A binder for this site on the putative lumazine-binding protein from bacterium A37T11 faces a mixed surface. Aromatic and aliphatic side chains lie among polar groups, and covering one kind risks cutting the other off from water without supplying new hydrogen bonds.

Target sequence: MKMIVTPLFSAFIIFTSFTASKADGKPSNVSAVNNTLAQYVATVTQGRADHLDQLFSDSFTQRINGSGKANTFNKSQTIGLLKANKNIQQQCTTTFSIVDENNGCSIAKVEMKYPSFTKVDYVTITKDEKGYQVSQVVTTFK

Starting minibinder, 81 residues: MLKIIVKYLENPNDDEIDEIVEEIKERPEDSAVKYYVKQGDGFPPMVISRFGDPYLVLFNGLMYYLKSEEELKEFFRKLFA

Modelled complex:
């Protein structure tokens, strides 16, 4: 059955199949990591500045590797910048995926394509007493 | 703590642009400035973040990667031309 609405129905099936195929004995862990990653992406691309204290771990760091000197930011500095971007919807093509997982640690790659460059975030999501949080981001540009 | 400075920009000339860029350059490398920039009947926000060498400018939903003070000056000159 190959109809015009197949892309939307396929997207819905992909969500259902993605959830079902990830239910391999630990469905709550997969859902929590994906939810944390989705929240991160919404924050950095759509200006969603809600619950930032819960999204980032207290020990969170971000390293930004620009064209020269690298710089490191802590949780409060990163939250401050994200709040400055509140409600600003960015016009970028965003792709993201989990590229590795091991025992309460997930590594995601988030690519944000803008007209003249791409911003790439390598996002570490870890489980602790507060649940899954973003504990590290390494940002680079291409 | 990241300090956000909020200012309004309305048709700065080239000398005023040079002063704006100098002010941004003199801020700490881990800082940002938020401007409300006159465009037509509105003042859309512009956020300029400095992360070491590059300036990231978020304006009208677009992100600009500007590698130098000179590129930042040129960005402003084109915007207000």
């Amino acid at each position: 059955m190959k109809m015009i609405v197949t892309p939307l129905f396929s997207a819905f099936i992909i969500f259902t199949s993605f959830t079902a195929s990830k239910a391999d004995g630990k469905p709550s862990n997969v859902s929590a990591v994906n939810n944390t990653l989705a929240q991160y992406v919404a924050t950095v691309t759509q200006g969603r500045a809600d619950h930032l204290d819960q999204l980032f771990s207290d020990s969170f760091t971000q390293r930004i590797n620009g064209s020269g000197k690298a710089n490191t930011f802590n949780k409060s500095q990163t939250i401050g910048l994200l709040k400055a971007n509140k409600n600003i919807q960015q016009q970028c093509t965003t792709t993201f995926s989990i590229v590795d997982e091991n025992n309460g640690c997930s590594i995601a790659k988030v690519e944000m394509k803008y007209p003249s460059f791409t911003k790439v975030d390598y996002v570490t999501i870890t489980k602790d007493e507060k649940g899954y949080q973003v504990s590290q981001v390494v940002t680079t540009f291409k | 703590m990241l300090k956000i400075i909020v200012k309004y920009l309305e048709n700065p000339n080239d000398d005023e642009i040079d002063e704006i860029v100098e002010e941004i350059k003199e801020r700490p490398e881990d800082s940002a400035v938020k401007y409300y920039v006159k465009q037509g009947d509105g003042f859309p926000p512009m956020v300029i973040s400095r992360f070491g060498d590059p300036y990231l400018v978020l304006f009208n939903g677009l992100m600009y990667y500007l590698k130098s003070e000179e590129e930042l000056k040129e960005f402003f000159r084109k915007l207000f031309a």

All structures and outcomes here are computed predictions, not measurements. Each mutant carries swaps made in the running best, which is initially the starting binder. Residues belong to the binder unless marked as the target's.

Are Met1→Tyr, Ile4→Thr and Met63→Phe worth making?

Result: Probably not; binding is predicted to fall sharply. Met1 only grazes target Ser76, but Ile4 rests on target Ala84, and Met63 on target Tyr114 and Phe117. The mutant cannot be placed reliably, so the responsible swap is unknown.

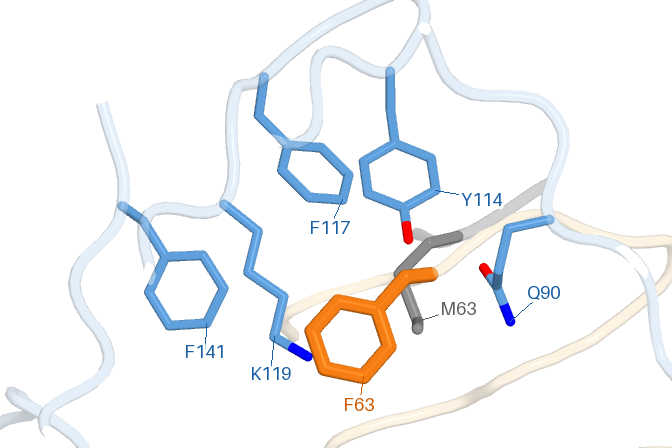
Met63→Phe near target Tyr114 and Phe117, with the old side chain gray, the new one orange and target residues blue. Throughout, dashed lines are the polar contacts of just the one model drawn; the text counts only contacts that most of the models share.

Do Val47→Thr, Asp53→Thr and Leu56→Ile give better affinity than the running best has?

Result: No, poorer affinity is predicted. Val47 meets target Ala84, Leu56 meets target Phe141, and Asp53 brushes target Ser67. No dependable complex emerges, though added polarity at 47 or altered branching at 56 could disturb nonpolar contacts.

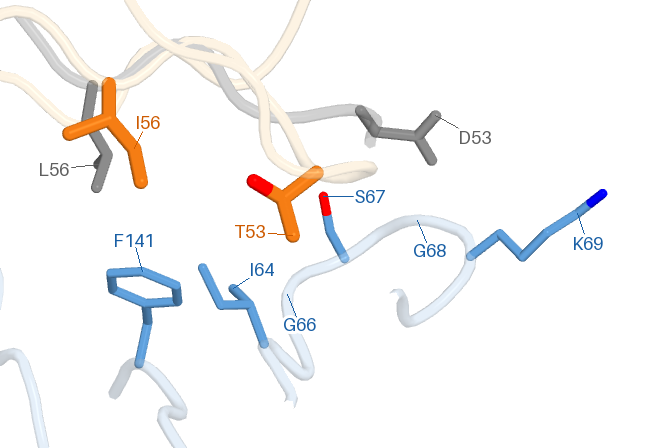
Asp53→Thr and Leu56→Ile near target Ser67 and Phe141.

Is binding better after Lys34→Glu, Phe51→His and Pro54→Ile, or not?

Result: It is predicted to be much worse. Lys34 donates a hydrogen bond to the backbone of target Ala84, which glutamate cannot do. Histidine is also more polar than Phe51, which lies against target Ile64, Phe73 and Leu81. Pro54 scarcely reaches the target, and the mutant's own contacts are uncertain.

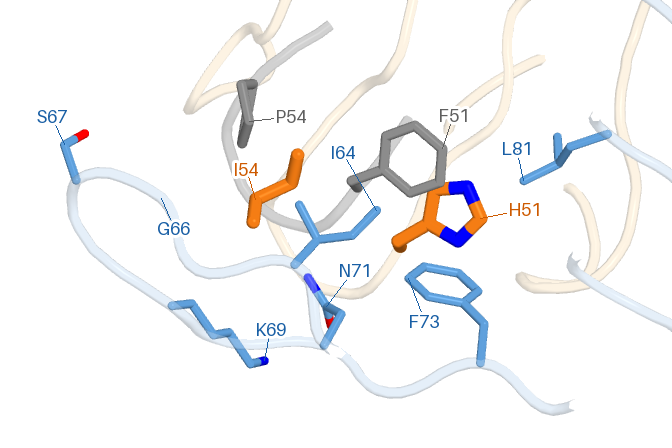
Phe51→His and Pro54→Ile near target Ile64, Ser67, Phe73 and Leu81.

Do Phe51→Ile, Tyr64→Gln and Tyr65→Trp improve binding, or are they a liability?

Result: They are a predicted liability. Ile51 keeps phenylalanine's partners, Trp65 keeps tyrosine's (target Phe117 and Phe141), and position 64 stays marginal. Glu29 even adds packing against target Lys69, so the contacts do not explain the decline.

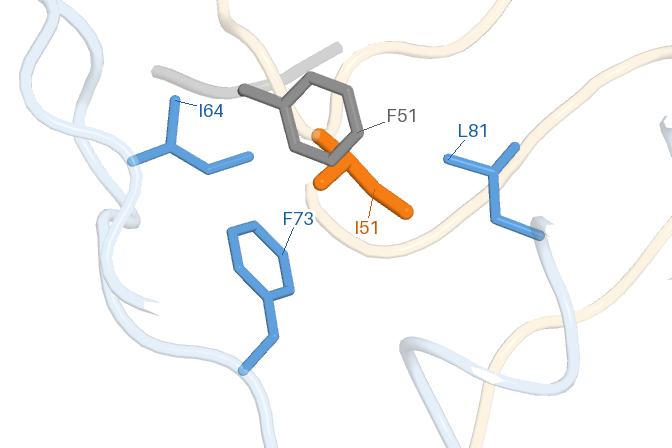
Phe51→Ile beside target Ile64, Phe73 and Leu81.

Is it worth introducing Asp53→Asn, Leu56→Ala and Leu58→Phe?

Result: Probably not; weaker binding is expected. Asp53 is peripheral, but alanine may fall short of target Phe141, and a ring may crowd the place Leu58 occupies against target Asn85, Ile88 and Gln90. Without a trustworthy model of the complex, both ideas remain guesses.

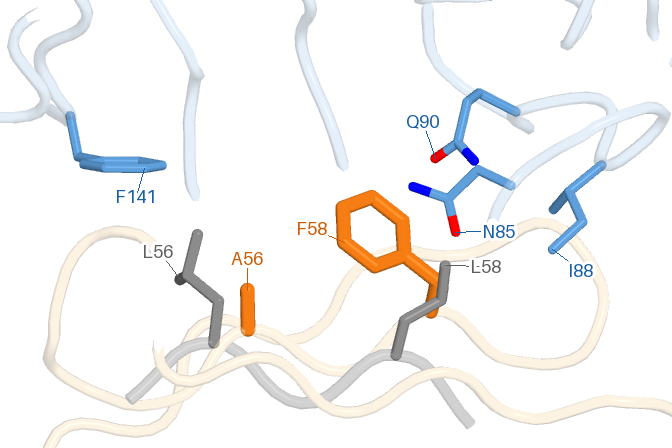
Leu58→Phe and Leu56→Ala near target Asn85, Ile88, Gln90 and Phe141.

Do Pro45→Glu and Tyr65→His raise affinity above that of the running best?

Result: No, predicted affinity is far poorer. Pro45 touches target Ile88, and Tyr65 lies against target Phe117 and Phe141. The mutant has no clear placement, perhaps because both swaps bring more polar groups to greasy partners.

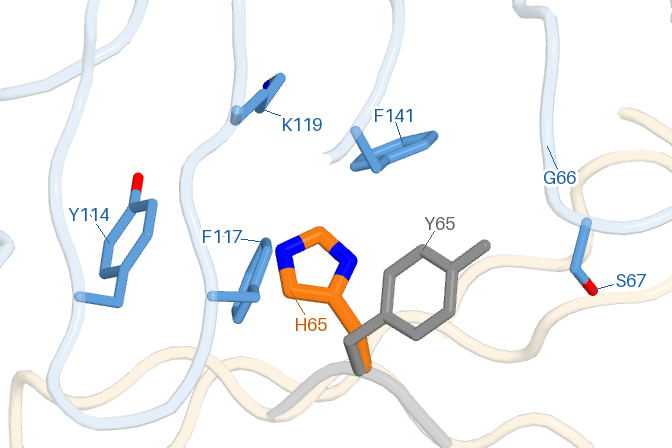
Tyr65→His, overlaid on the earlier design's pose, near target Phe117 and Phe141.

After Asp14→Glu and Tyr65→Leu, is binding better or not?

Result: Better, yes, in the prediction. Leu65 retains target Phe117 and Phe141, and Leu56 now reaches that same Phe117. Position 14 has no lasting target contact before or after, so leucine is the likelier cause, possibly because it fits more compactly against the rings. Both swaps enter the running best.

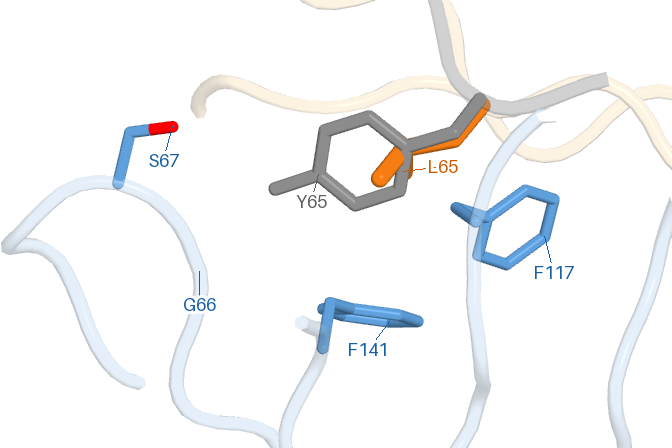
Tyr65→Leu beside target Phe117 and Phe141.

Are Leu2→Ile, Phe51→Leu and Met63→Gln an improvement or a liability?

Result: A liability for modelled binding. Ile2 loses target Gly80, and Leu51 loses target Leu81. Gln63 keeps methionine's aromatic partners and adds hydrogen bonds to target Gln90 and Tyr114. The lost packing may outweigh those bonds.

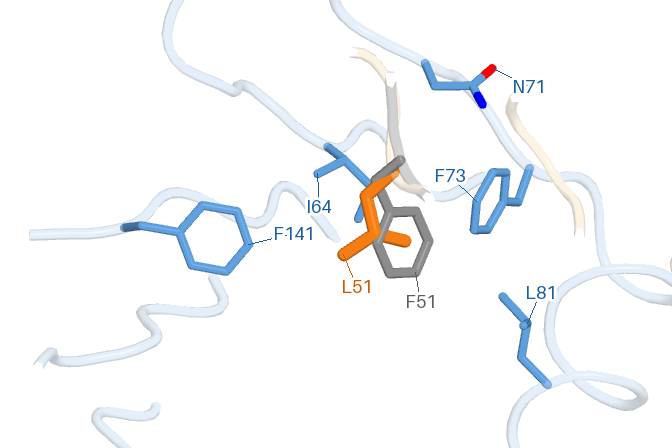
Phe51→Leu beside target Ile64, Phe73 and Leu81.

Would Leu2→Ile, Met63→Gln and Phe76→Tyr be worthwhile?

Result: Probably not; binding is predicted to drop. This time Ile2 keeps target Gln77, Gly80 and Leu81, and Gln63 again bonds to target Gln90 and Tyr114. Position 76, in a binder helix, has no steady target partner with either ring. These contacts leave the loss unexplained.

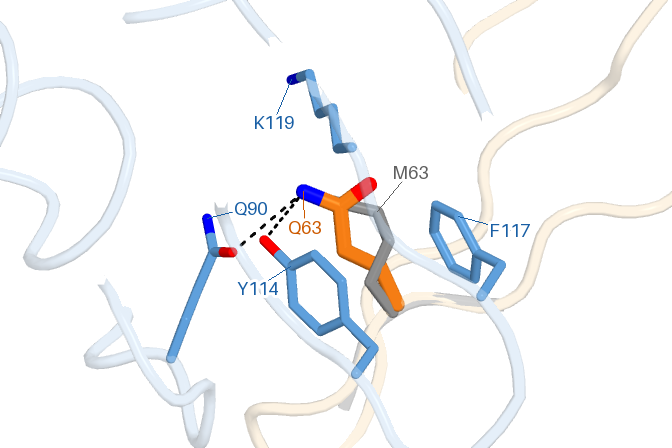
Met63→Gln among target Gln90, Tyr114 and Phe117.

Do Leu2→Ile, Asp30→Val and Lys67→Glu beat the running best on affinity?

Result: Yes, better affinity is predicted. Val30 stays against target Phe73 and replaces aspartate's hydrogen bond to target Gln77 with packing. Ile2 keeps leucine's partners, position 67 makes no consistent contact, and Glu29 loses its salt bridge to target Lys69. Removing a charge beside an aromatic ring plausibly helps, though no swap is isolated. All three carry forward.

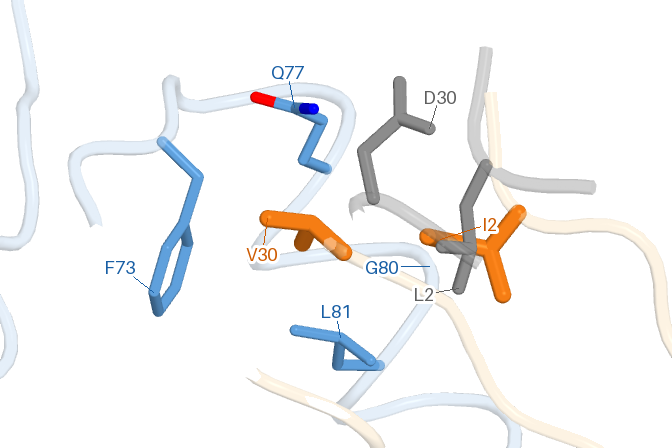
Leu2→Ile and Asp30→Val near target Phe73, Gln77, Gly80 and Leu81.

Is binding better with Lys34→Ala, Ser49→Thr and Leu65→Phe, or not?

Result: It is computed to be far worse. Alanine cannot supply lysine's bond to target Ala84, and phenylalanine may fit target Phe117 and Phe141 less well than leucine. Ser49 only skims target Leu81. No reliable bound arrangement is available to check these ideas.

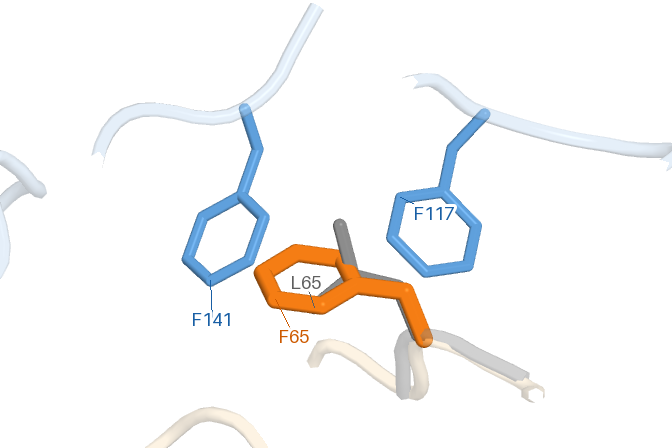
Leu65→Phe, overlaid on the earlier design's pose, beside target Phe117 and Phe141.

Do Pro45→Asn, Val47→Ile and Ser49→Asp help binding or hinder it?

Result: They are predicted to hinder it greatly. Asn45 nearly loses target Ile88, Ile47 meets target Asn85 instead of Ala84, and Asp49 presses on target Leu81. The binder shifts, separating Val30 from target Phe73, and Phe51 from target Ile64 and Leu81. Extra bulk at 47 or a charge against leucine could drive that movement.

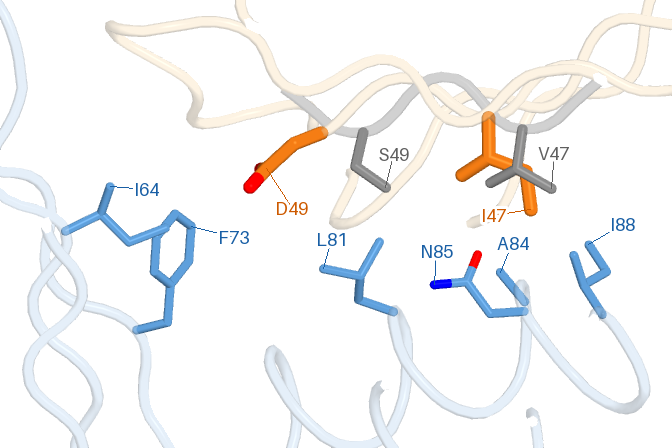
Val47→Ile and Ser49→Asp near target Leu81, Ala84 and Asn85.

Are Val47→Ile, Gly61→Ser and Leu65→Ile worth adopting?

Result: Probably not; a large loss of binding is predicted. Gly61 forms a backbone-to-backbone hydrogen bond with target Gln91, perhaps using a conformation that serine adopts less easily. The isoleucines also reshape side chains facing target Ala84, Phe117 and Phe141. Where this mutant sits is unresolved.

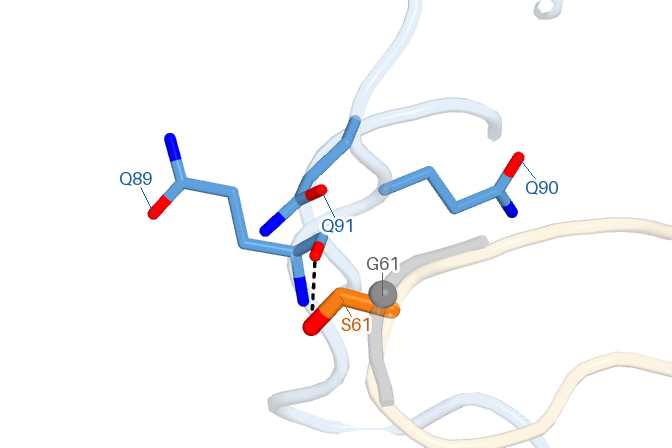
Gly61→Ser beside target Gln89, Gln90 and Gln91.

Do Glu29→Lys, Asn60→His and Leu62→Ile give higher affinity than the running best?

Result: Yes, computed affinity improves. Lys29 brushes target Asn71, His60 preserves the backbone hydrogen bond to target Gln91, and Ile62 keeps target Pro115 while leaving Gln91. Elsewhere, Val30 gains target Leu81, and Phe51 gains target Gln62 and Thr139. That packing may compensate for Lys34 losing its bond and Leu56 leaving target Phe141. All three swaps are kept.

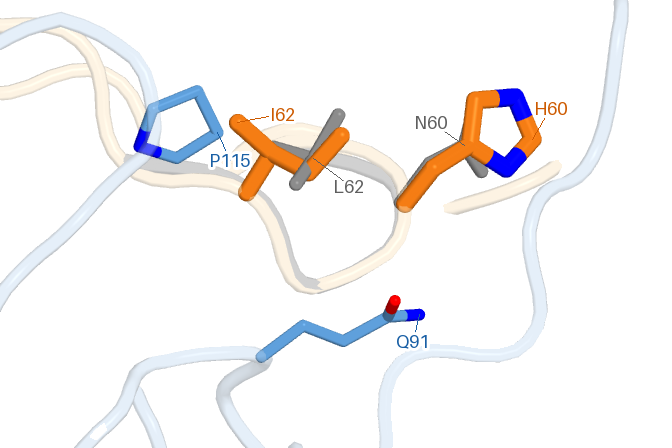
Leu62→Ile and Asn60→His near target Gln91 and Pro115.

Is binding better after Asp53→Ala, Leu65→Ile and Lys78→Arg?

Result: No, it is expected to be much worse. In the running best, Asp53 hydrogen-bonds to target Asn71, which an alanine side chain cannot do, while Lys78 has no regular target contact. Ile65 again appears in a mutant with no convincing placement, casting suspicion on branching near the backbone there without proving it harmful.

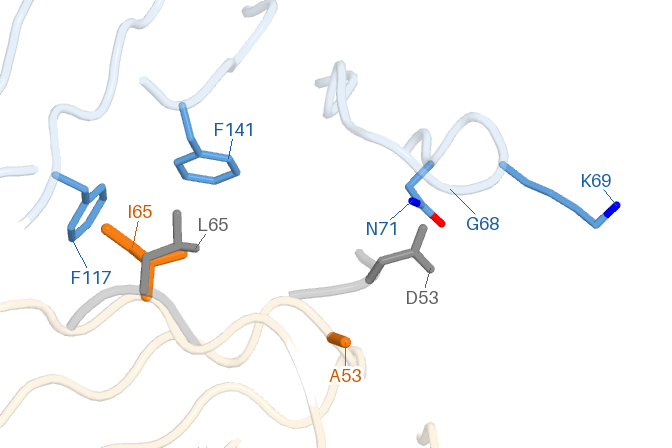
Leu65→Ile and Asp53→Ala, overlaid on the earlier design's pose, near target Asn71, Phe117 and Phe141.

Do Pro54→Ile and Met63→Gln improve binding, or are they a liability?

Result: They improve predicted binding. Ile54 keeps proline's contact with target Phe141 and adds target Gly66. Gln63 bonds to target Gln90 and Tyr114 while still lying against target Tyr114 and Phe117, so its amide seems suited to this partly polar patch. Lys34 and Leu56 recover their lost contacts, and Phe51 gains a backbone hydrogen bond with target Asn71, although it leaves target Gln62 and Val30 leaves target Gln77 and Leu81. Both swaps are kept. Each also appears in an earlier losing mutant, a reminder that a combination's outcome need not apply to every member.

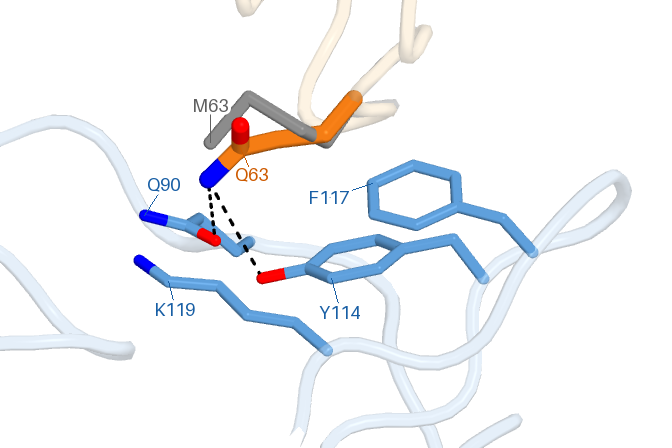
Met63→Gln among target Gln90, Tyr114, Phe117 and Lys119.

This last mutant is the best overall, with predicted binding far better than the start. It carries Leu2→Ile, Asp14→Glu, Glu29→Lys, Asp30→Val, Pro54→Ile, Asn60→His, Leu62→Ile, Met63→Gln, Tyr65→Leu and Lys67→Glu.

Final sequence: MIKIIVKYLENPNEDEIDEIVEEIKERPKVSAVKYYVKQGDGFPPMVISRFGDIYLVLFHGIQYLLESEEELKEFFRKLFA

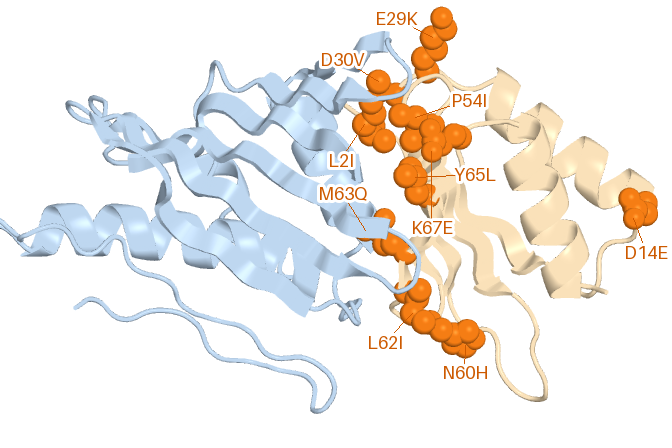
The final complex, with the target pale blue, the binder pale orange and side chains that differ from the start as orange spheres.

For this target, the predictions favor aliphatic side chains against its exposed rings: Ile54, Leu56 and Leu65 over the patch formed by target Phe117 and Phe141, and Val30 against target Phe73. They favor retaining Phe51 across target Ile64, Phe73 and Leu81, and Leu58 against target Ile88, with Ile2, Ile4 and Val47 along the target helix bearing Gly80 and Ala84.

The favored polar groups have definite partners: Gln63 with target Gln90 and Tyr114, Lys34 with the backbone of target Ala84, and, in the final model, Glu67 with target Ser67. The loop containing His60 and Gly61 holds target Gln91 through backbone hydrogen bonds.

Since every mutant combines swaps, the cautions are tentative. The predictions lean against added charge at 45 or 49, a larger or more polar residue at 47, replacement of Lys34, Phe51 or Gly61, and a ring or isoleucine in place of Leu65.